Designing a minibinder against Stage II sporulation protein P

Target, bacterial Stage II sporulation protein P (possibly a single domain of it): MEKDASAPQILIYHTHSREAFADSVPGERSDTIVGVGDELTRILTEDYGYNVLHHTAQYDTVRDEAYGNSLPEITRILEENPSIQVVIDLHRDAGGADRATTVEVNGKKTARFMFFNGISRSRKNGDIAYLYNPNLKGNLAFSFQMQAFAGEYYPGLTRRIYIKQYRFNMHLKERTLLIELGDENNTVQEAKNACYPIAHLLDLVLSGQTP

Starting binder, 94 residues: NLLKYFLKAAIQMAKEMKKDDDVDDDDFEILIFLLDLLAEDVDDKEYRKFFKDAEKQVSKFAKKKANGKDVDSEKFTRFLRSIIKVAKKLLKKQ

Computed backbone of the complex, before any changes:
């Protein structure tokens, strides 16, 4: 992918924009996954020269409706911005007692993260027709490239790739990535620290490097 | 083009499962899915048959483990090495 700051190249958005961290102030959006998205946007823009559209609208007023609420709006954004080749749905994972760990990266406590793939497929029945994903192979290729580079440059920083049978709006682009960054027991700064390795890994993949 | 990334992913997954004494159900699900995807995407009839057969074998092992049955771990380790070797050979042709 060429770097071209004349139009948006990367969309970052949040199906669950209210996802927050252990030290977040209630009601303060800059302390949620949205604030982490701002940091990733800054690094990708300032350090790597990508044009990033950070879409911060809220879709999770009713949590079970969030994927349905976001789909028409993100679809419209992609239609209006055909220069976007990469879509990132940035999340914070649900709490689990043993997932609040960090890894030290360049002297900073850094939240771990995971690449999540909704494949719209089961071993029993093959494709799930009502949740069709024509971009499944592209999504998986992108996730596995990210995972392979993460294992090379940042041992222990990623959790293993998660694969689930539903779509999770992964059909929107070939290079659609769903990232679960930290969990509710991480600090917001630990999550922001992860934006540096995430941006590095993205640049490796998007510049045509092969792991 | 995409085939080489799926091959690399399958190689890495099989290597990780080979090193880990306690492979969980998600590991099996991912490897099984990758082998099935490779079987769909590979044009060469011999490689396609290998990946189809490999998917069936990993699935059988996964079912035995899930049912609490004894499994031949040495046999499974050799089988994972076979997957790695074949996938690496095909990757060199890409």

The site on the target combines a helical stretch (Lys137, Leu140, Ala141, Phe144, Gln145) with strand residues Tyr162 and Ile163 and nearby loops. It offers hydrophobic side chains alongside the positive charges of Arg121, Arg123, Lys137 and Arg160. The binder meets it with its first two helices. All structures and binding effects here are computed, and none of these binders has been made or tested. Each trial applies substitutions to the best design so far, called the reference, which at first is the starting binder.

Trial 1 makes the substitution L37W, and the binder is predicted to bind more weakly. In the reference, Leu37 of the binder's second helix rests against target Lys137, whose long hydrocarbon stem can serve as a hydrophobic surface. With tryptophan there is no reliable model of the complex, so poor accommodation of the large ring is only a possibility.

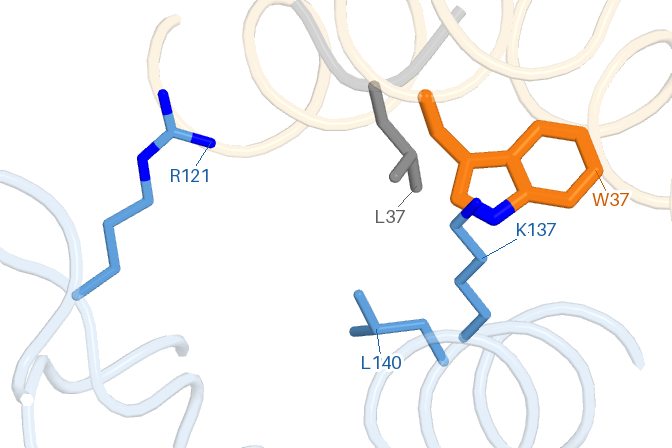
L37W near target Arg121, Lys137 and Leu140, with the old side chain in gray, the new one in orange and the target's residues in blue. Only one of the repeated predictions is pictured each time, with dashes for its possible hydrogen bonds; only those that persist from model to model count as bonds in the text.

Trial 2 combines D24G and L37A, and is also predicted to bind more weakly, with its placement on the target uncertain. Binder Asp24 lies in a loop and has no consistent target contact at this stage. Alanine at 37 probably falls short of target Lys137, but glycine could also loosen the loop, and the two effects cannot be separated.

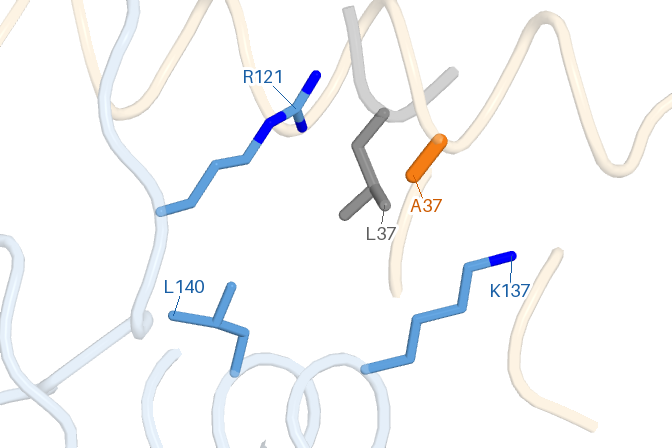
L37A near target Arg121, Lys137 and Leu140.

With E29D and L34I in trial 3, predicted binding is essentially unchanged. Both lie in the second helix. Binder Glu29 only grazes target Gln165, whereas Asp29 forms a salt bridge with target Arg123. Binder Ile34 gains contact with target Phe144, while binder Phe6 loses target Leu140. New contacts need not add up to a better design, and the reference stays.

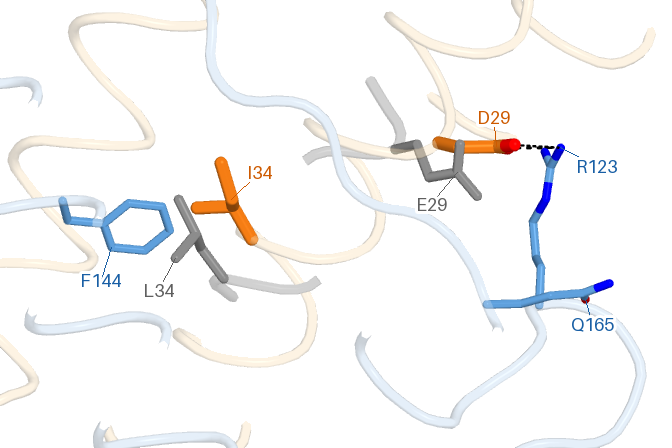
E29D and L34I with target Arg123, Phe144 and Gln165.

Trial 4 introduces F6R, I32L and F33I, and the result is predicted to bind more weakly. In the reference, binder Phe6 lies against target Lys137, Leu140 and Ala141, binder Ile32 against target Arg123, and binder Phe33 among target Ile119, Arg121, Leu136 and Leu140. The variant has no dependable bound structure. Removing both aromatic rings plausibly strips away much of the hydrophobic contact.

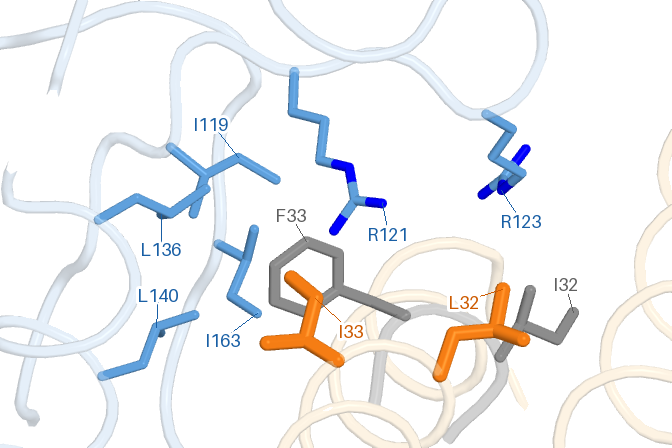
F33I and I32L with target Ile119, Arg121, Arg123 and Leu140.

I30R, L37F and D41S make up trial 5, for which the prediction is weaker binding. Binder Ile30 had touched target Ile163, and binder Leu37 and Asp41 had both met target Lys137, the aspartate through a salt bridge. The new complex cannot be modelled with confidence. Removing an acid and adding an arginine probably suits this positive site poorly, though any of the substitutions could be responsible.

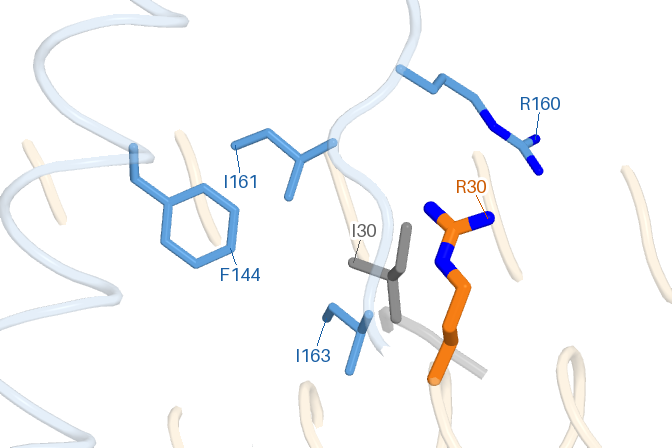
I30R near target Phe144, Arg160, Ile161 and Ile163.

Trial 6 tests Q12L, which is predicted to bind about as tightly as the reference. Neither side chain at this position in the first helix makes lasting contact with the target, so the added hydrophobicity finds no partner. Elsewhere, binder Asp20 pairs with target Arg160 and binder Ser59 hydrogen-bonds to target Arg123, while binder Phe6 loses target Leu140. The substitution is not kept.

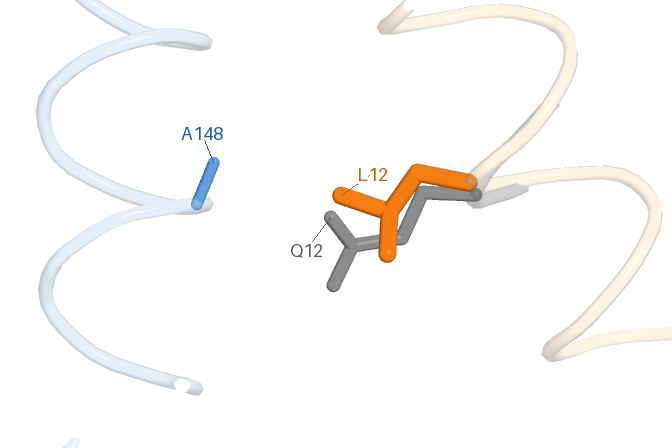
Q12L near target Ala148.

In trial 7, M13Q gives a binder that is predicted to bind more tightly, and it becomes the reference. Neither methionine nor glutamine at this first-helix position engages the target consistently. Binder Phe33 trades target Leu136 for Ile163, which may reflect a small adjustment in how the helices sit, but the contacts do not really explain the gain.

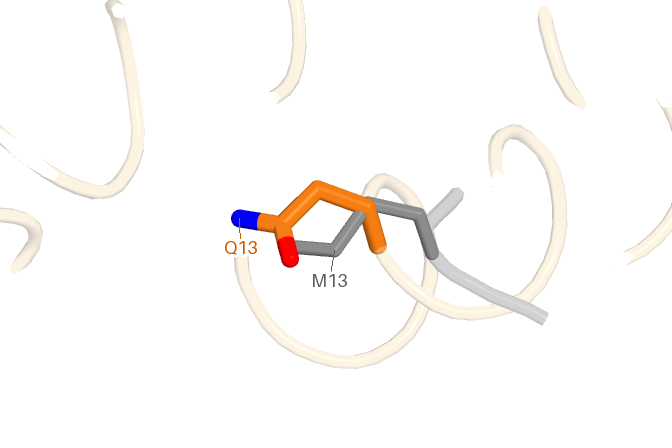
M13Q, with no target residue close enough to be drawn.

Trial 8 pairs L2I with A9Y in the first helix and is predicted to bind more weakly. Binder Leu2 touches target Lys137 and Ala141, while Ile2 keeps only the lysine. Binder Tyr9 retains the alanine's contact with target Phe144 and also reaches target Ile161. The lost contact may matter, or the tyrosine may crowd a spot better suited to a small residue.

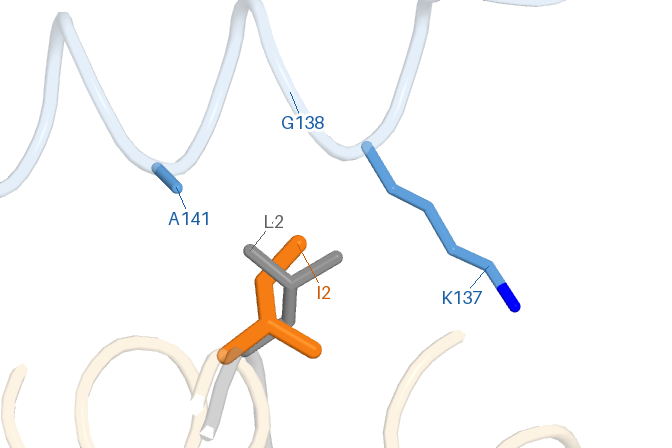
L2I with target Lys137, Gly138 and Ala141.

D36H and S59D together, in trial 9, are predicted to bind much more tightly, and both are carried forward. Binder Asp36 makes only marginal contact with target Arg121 in the reference, whereas His36 lies against it and forms a hydrogen bond. On the third helix, binder Asp59 forms a salt bridge with target Arg123, where serine had no regular partner. Binder Leu30's position, still isoleucine here, gains target Arg160, and binder Leu37 gains target Leu140, although binder Glu40 loses its bridge to target Arg121 and nears the like charge of target Asp127. Better engagement of the two arginines is a likely explanation, but neither substitution is tested alone.

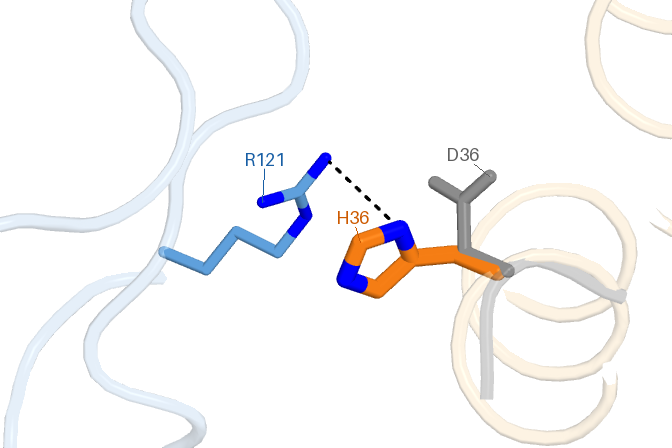
D36H with target Arg121.

Trial 10 applies F6R, Q13G and D59N, and predicted binding is much weaker, with no trustworthy structure for the complex. Binder Phe6 had contacted target Lys137 and Phe144, and an arginine there would bring like charges together. Asparagine at 59 cannot make the salt bridge to target Arg123. Binder Gln13 only brushes target Arg160, but glycine may destabilize its helix.

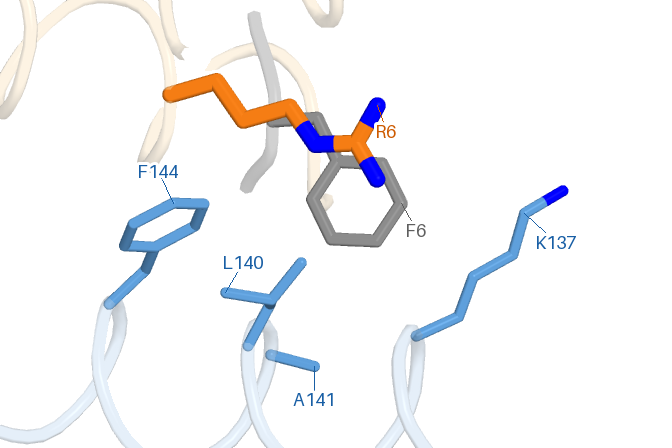
F6R near target Lys137, Leu140, Ala141 and Phe144.

The single substitution L37M in trial 11 is predicted to bind much more weakly. Binder Leu37 touches target Lys137 and Leu140, and methionine keeps only Lys137. Binder Glu40 also loses a salt bridge to that lysine, and binder Asp41 no longer nestles against it. New bonds from binder Asp26 to target Tyr162 and Lys164 do not compensate. Since larger and smaller replacements also appear in weaker designs, the branched shape of leucine seems to matter beyond hydrophobicity alone.

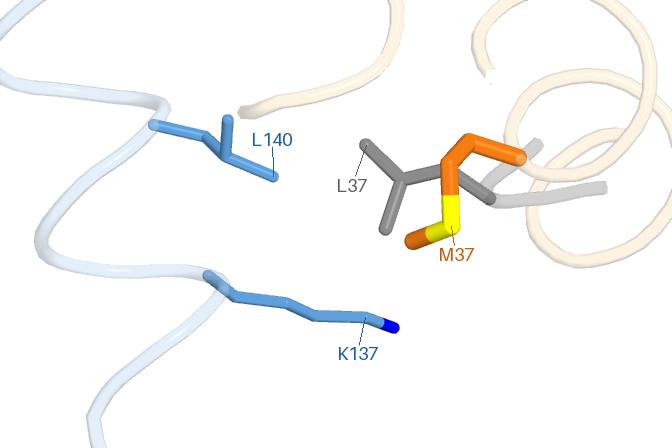
L37M with target Lys137 and Leu140.

For trial 12, with I30V, F33R and E55D, much weaker binding is again predicted, and the binder shifts on the target. Binder Phe33 had lain among target Ile119, Arg121, Leu140 and Ile163, while Arg33 meets only Leu136 and Leu140. Binder Val30 keeps target Ile163 but exchanges Arg160 for Phe144, and the shorter binder Asp55 loses the salt bridge to target Arg121. A positive charge in a largely hydrophobic patch is a plausible cause, though it is not isolated.

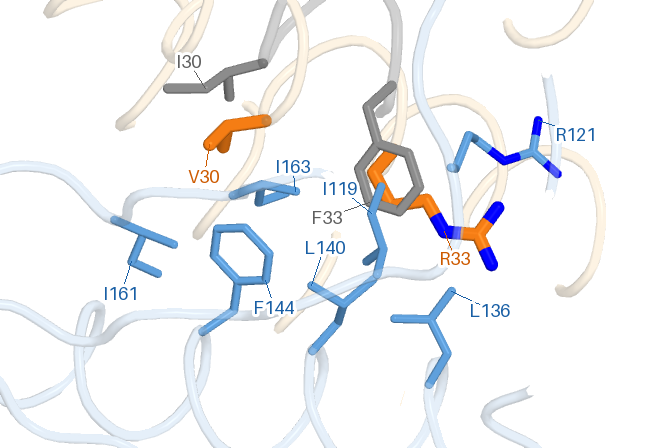
F33R and I30V with target Ile119, Arg121, Leu136, Leu140, Phe144 and Ile163.

Trial 13 makes Y5T, D27Y and F33Y, with no appreciable change in predicted binding. Binder Thr5 touches target Ala141 in place of the tyrosine's hydrogen bond to target Gln145. Binder Tyr27 leans on target Arg160, where aspartate had formed a salt bridge. Binder Tyr33 preserves the contacts with target Ile119, Arg121 and Leu140 but loses Ile163, suggesting that another aromatic ring can do most of the job. The reference is retained.

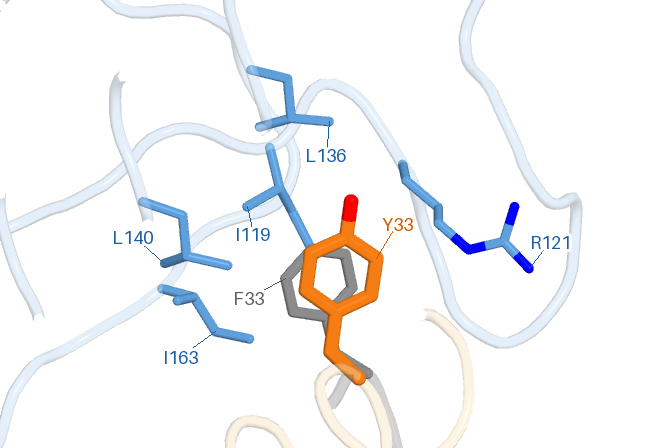
F33Y with target Ile119, Arg121, Leu140 and Ile163.

D26N, in trial 14, leaves predicted binding about level and is not adopted. Binder Asp26 hardly reaches target Tyr162, while Asn26 rests on it and hydrogen-bonds to the backbone of target Ile161 and Ile163. An amide can donate hydrogen bonds that a carboxylate cannot. The benefit may be offset as binder Asp24 and Ile30 lose target Arg160 and binder Phe33 loses target Ile163.

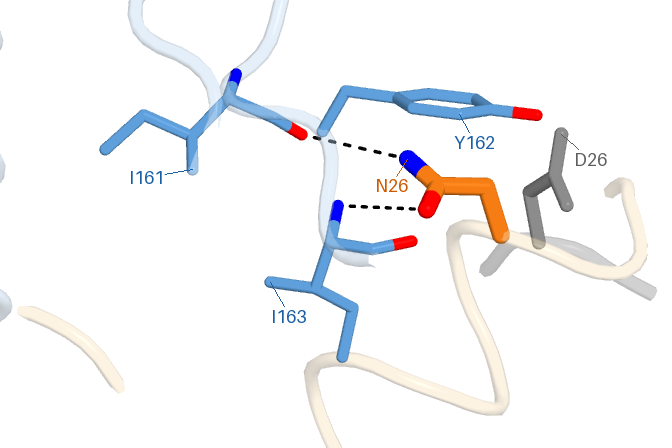
D26N with target Ile161, Tyr162 and Ile163.

Trial 15 introduces D22P and is predicted to bind more weakly. This loop position has no stable target contact before or after. Even so, binder Asp24 and Ile30 lose target Arg160, which pairs with binder Glu16, and binder Leu37 loses target Lys137. Proline restricts the backbone, so it may act by reshaping the loop leading into the second helix.

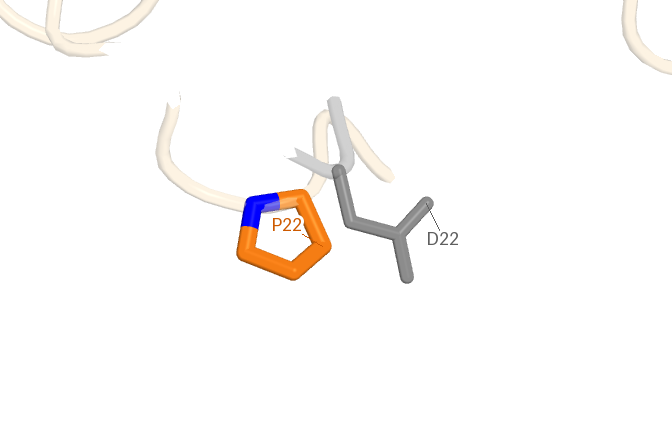
D22P, with no target residue close enough to be drawn.

Weaker binding is predicted for D27Q with D41L in trial 16. Binder Gln27 still touches target Arg160 and binder Leu41 still touches target Lys137, but both salt bridges are gone, as is a hydrogen bond from binder Lys8 to the backbone of target Pro211. Trial 13 tolerates losing the acid at 27, which hints that Asp41 matters more, although the accompanying substitutions differ.

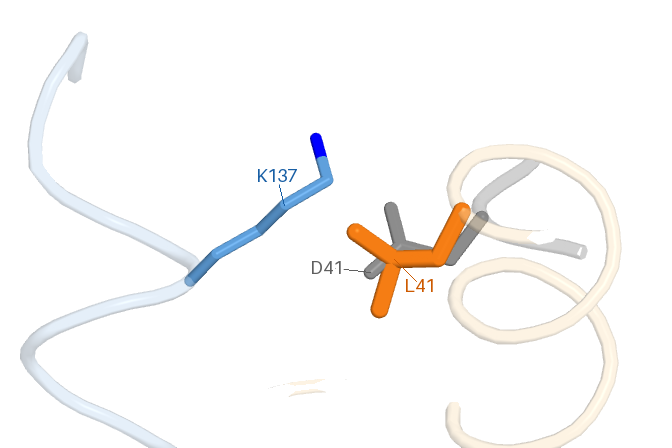
D41L with target Lys137.

Trial 17 brings together Y5F, E29K and L37A, a set predicted to bind much more weakly, and its bound arrangement is unresolved. Phenylalanine lacks the hydroxyl that lets binder Tyr5 bond to target Gln145. Lysine reverses the charge of binder Glu29, which in this reference pairs with target Arg123. Alanine again removes most of the side chain that meets target Lys137 and Leu140. Each could contribute.

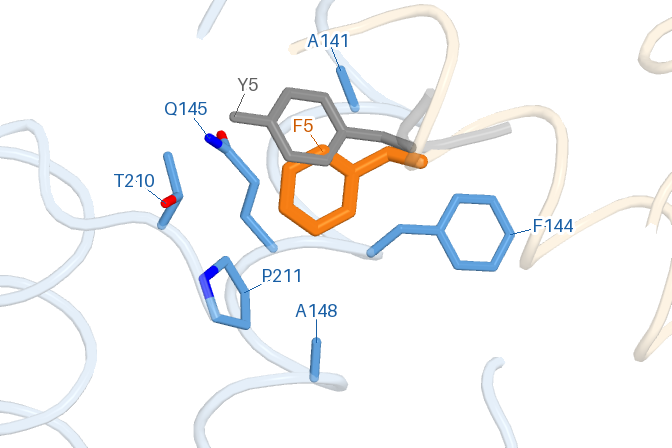
Y5F near target Ala141, Phe144, Gln145 and Pro211.

With I30L, V42T and E55K, trial 18 is predicted to bind more tightly and becomes the reference. Binder Leu30 keeps the isoleucine's contacts with target Arg160 and Ile163, and loop position 42 remains without a regular target partner. Binder Lys55 replaces a salt bridge to target Arg121 with a nearby like charge, normally unfavorable. Binder Glu40 moves clear of target Asp127, and binder Leu37 loses target Lys137. These contacts do not account for the gain, and no single substitution can be credited.

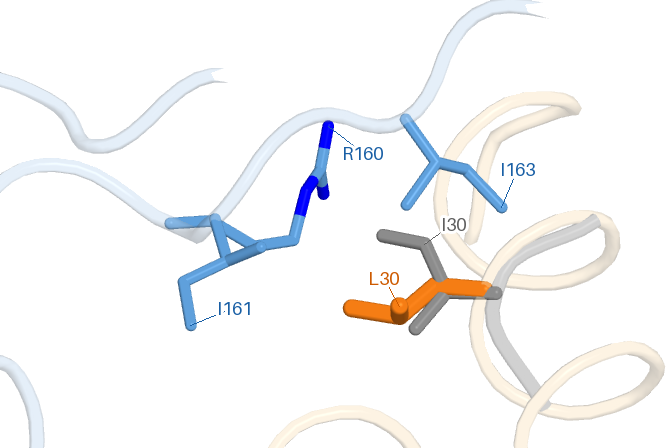
I30L with target Arg160, Ile161 and Ile163.

This design is the best overall. It carries M13Q, I30L, D36H, V42T, E55K and S59D, has a confidently modelled interface, and is predicted to bind much more tightly than the starting binder.

Final binder: NLLKYFLKAAIQQAKEMKKDDDVDDDDFELLIFLLHLLAEDTDDKEYRKFFKDAKKQVDKFAKKKANGKDVDSEKFTRFLRSIIKVAKKLLKKQ

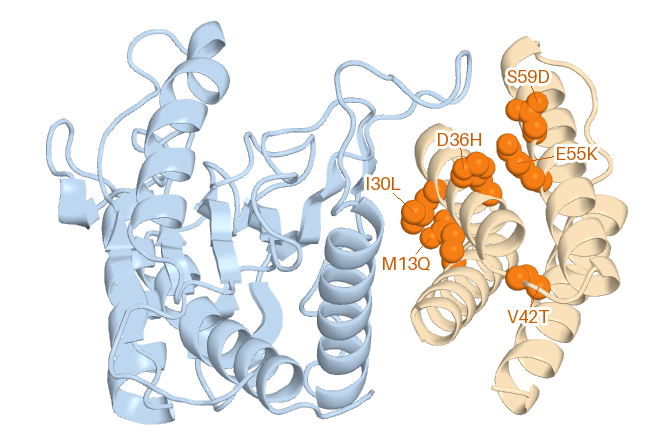
The final complex, with the target in pale blue, the binder in pale orange and the side chains that differ from the start as orange spheres.

Against this target, the predictions favor a closely fitted hydrophobic center. On the binder, that means an aromatic ring at 33 among target Ile119, Arg121, Leu140 and Ile163, leucine at 37 against target Leu140, and leucine or isoleucine at 30 against target Ile163. Binder Phe6 and a small residue at 9 cover target Phe144. The clearest evidence is for Leu37, where two separate single substitutions each weaken predicted binding.

Around that center, the predictions favor partners for the target's positive charges: binder acids at 29 and 59 for Arg123, at 40 and 41 for Lys137, and around 24 to 27 for Arg160, with His36 alongside Arg121. Not every salt bridge appears necessary, as positions 27 and 55 show, and glutamine is preferred to methionine at 13 despite making little contact. The changes to avoid are replacing Leu37, putting proline at 22 and, on evidence from combined substitutions, removing the acid at 41 or placing positive charges at 6, 29, 30 or 33.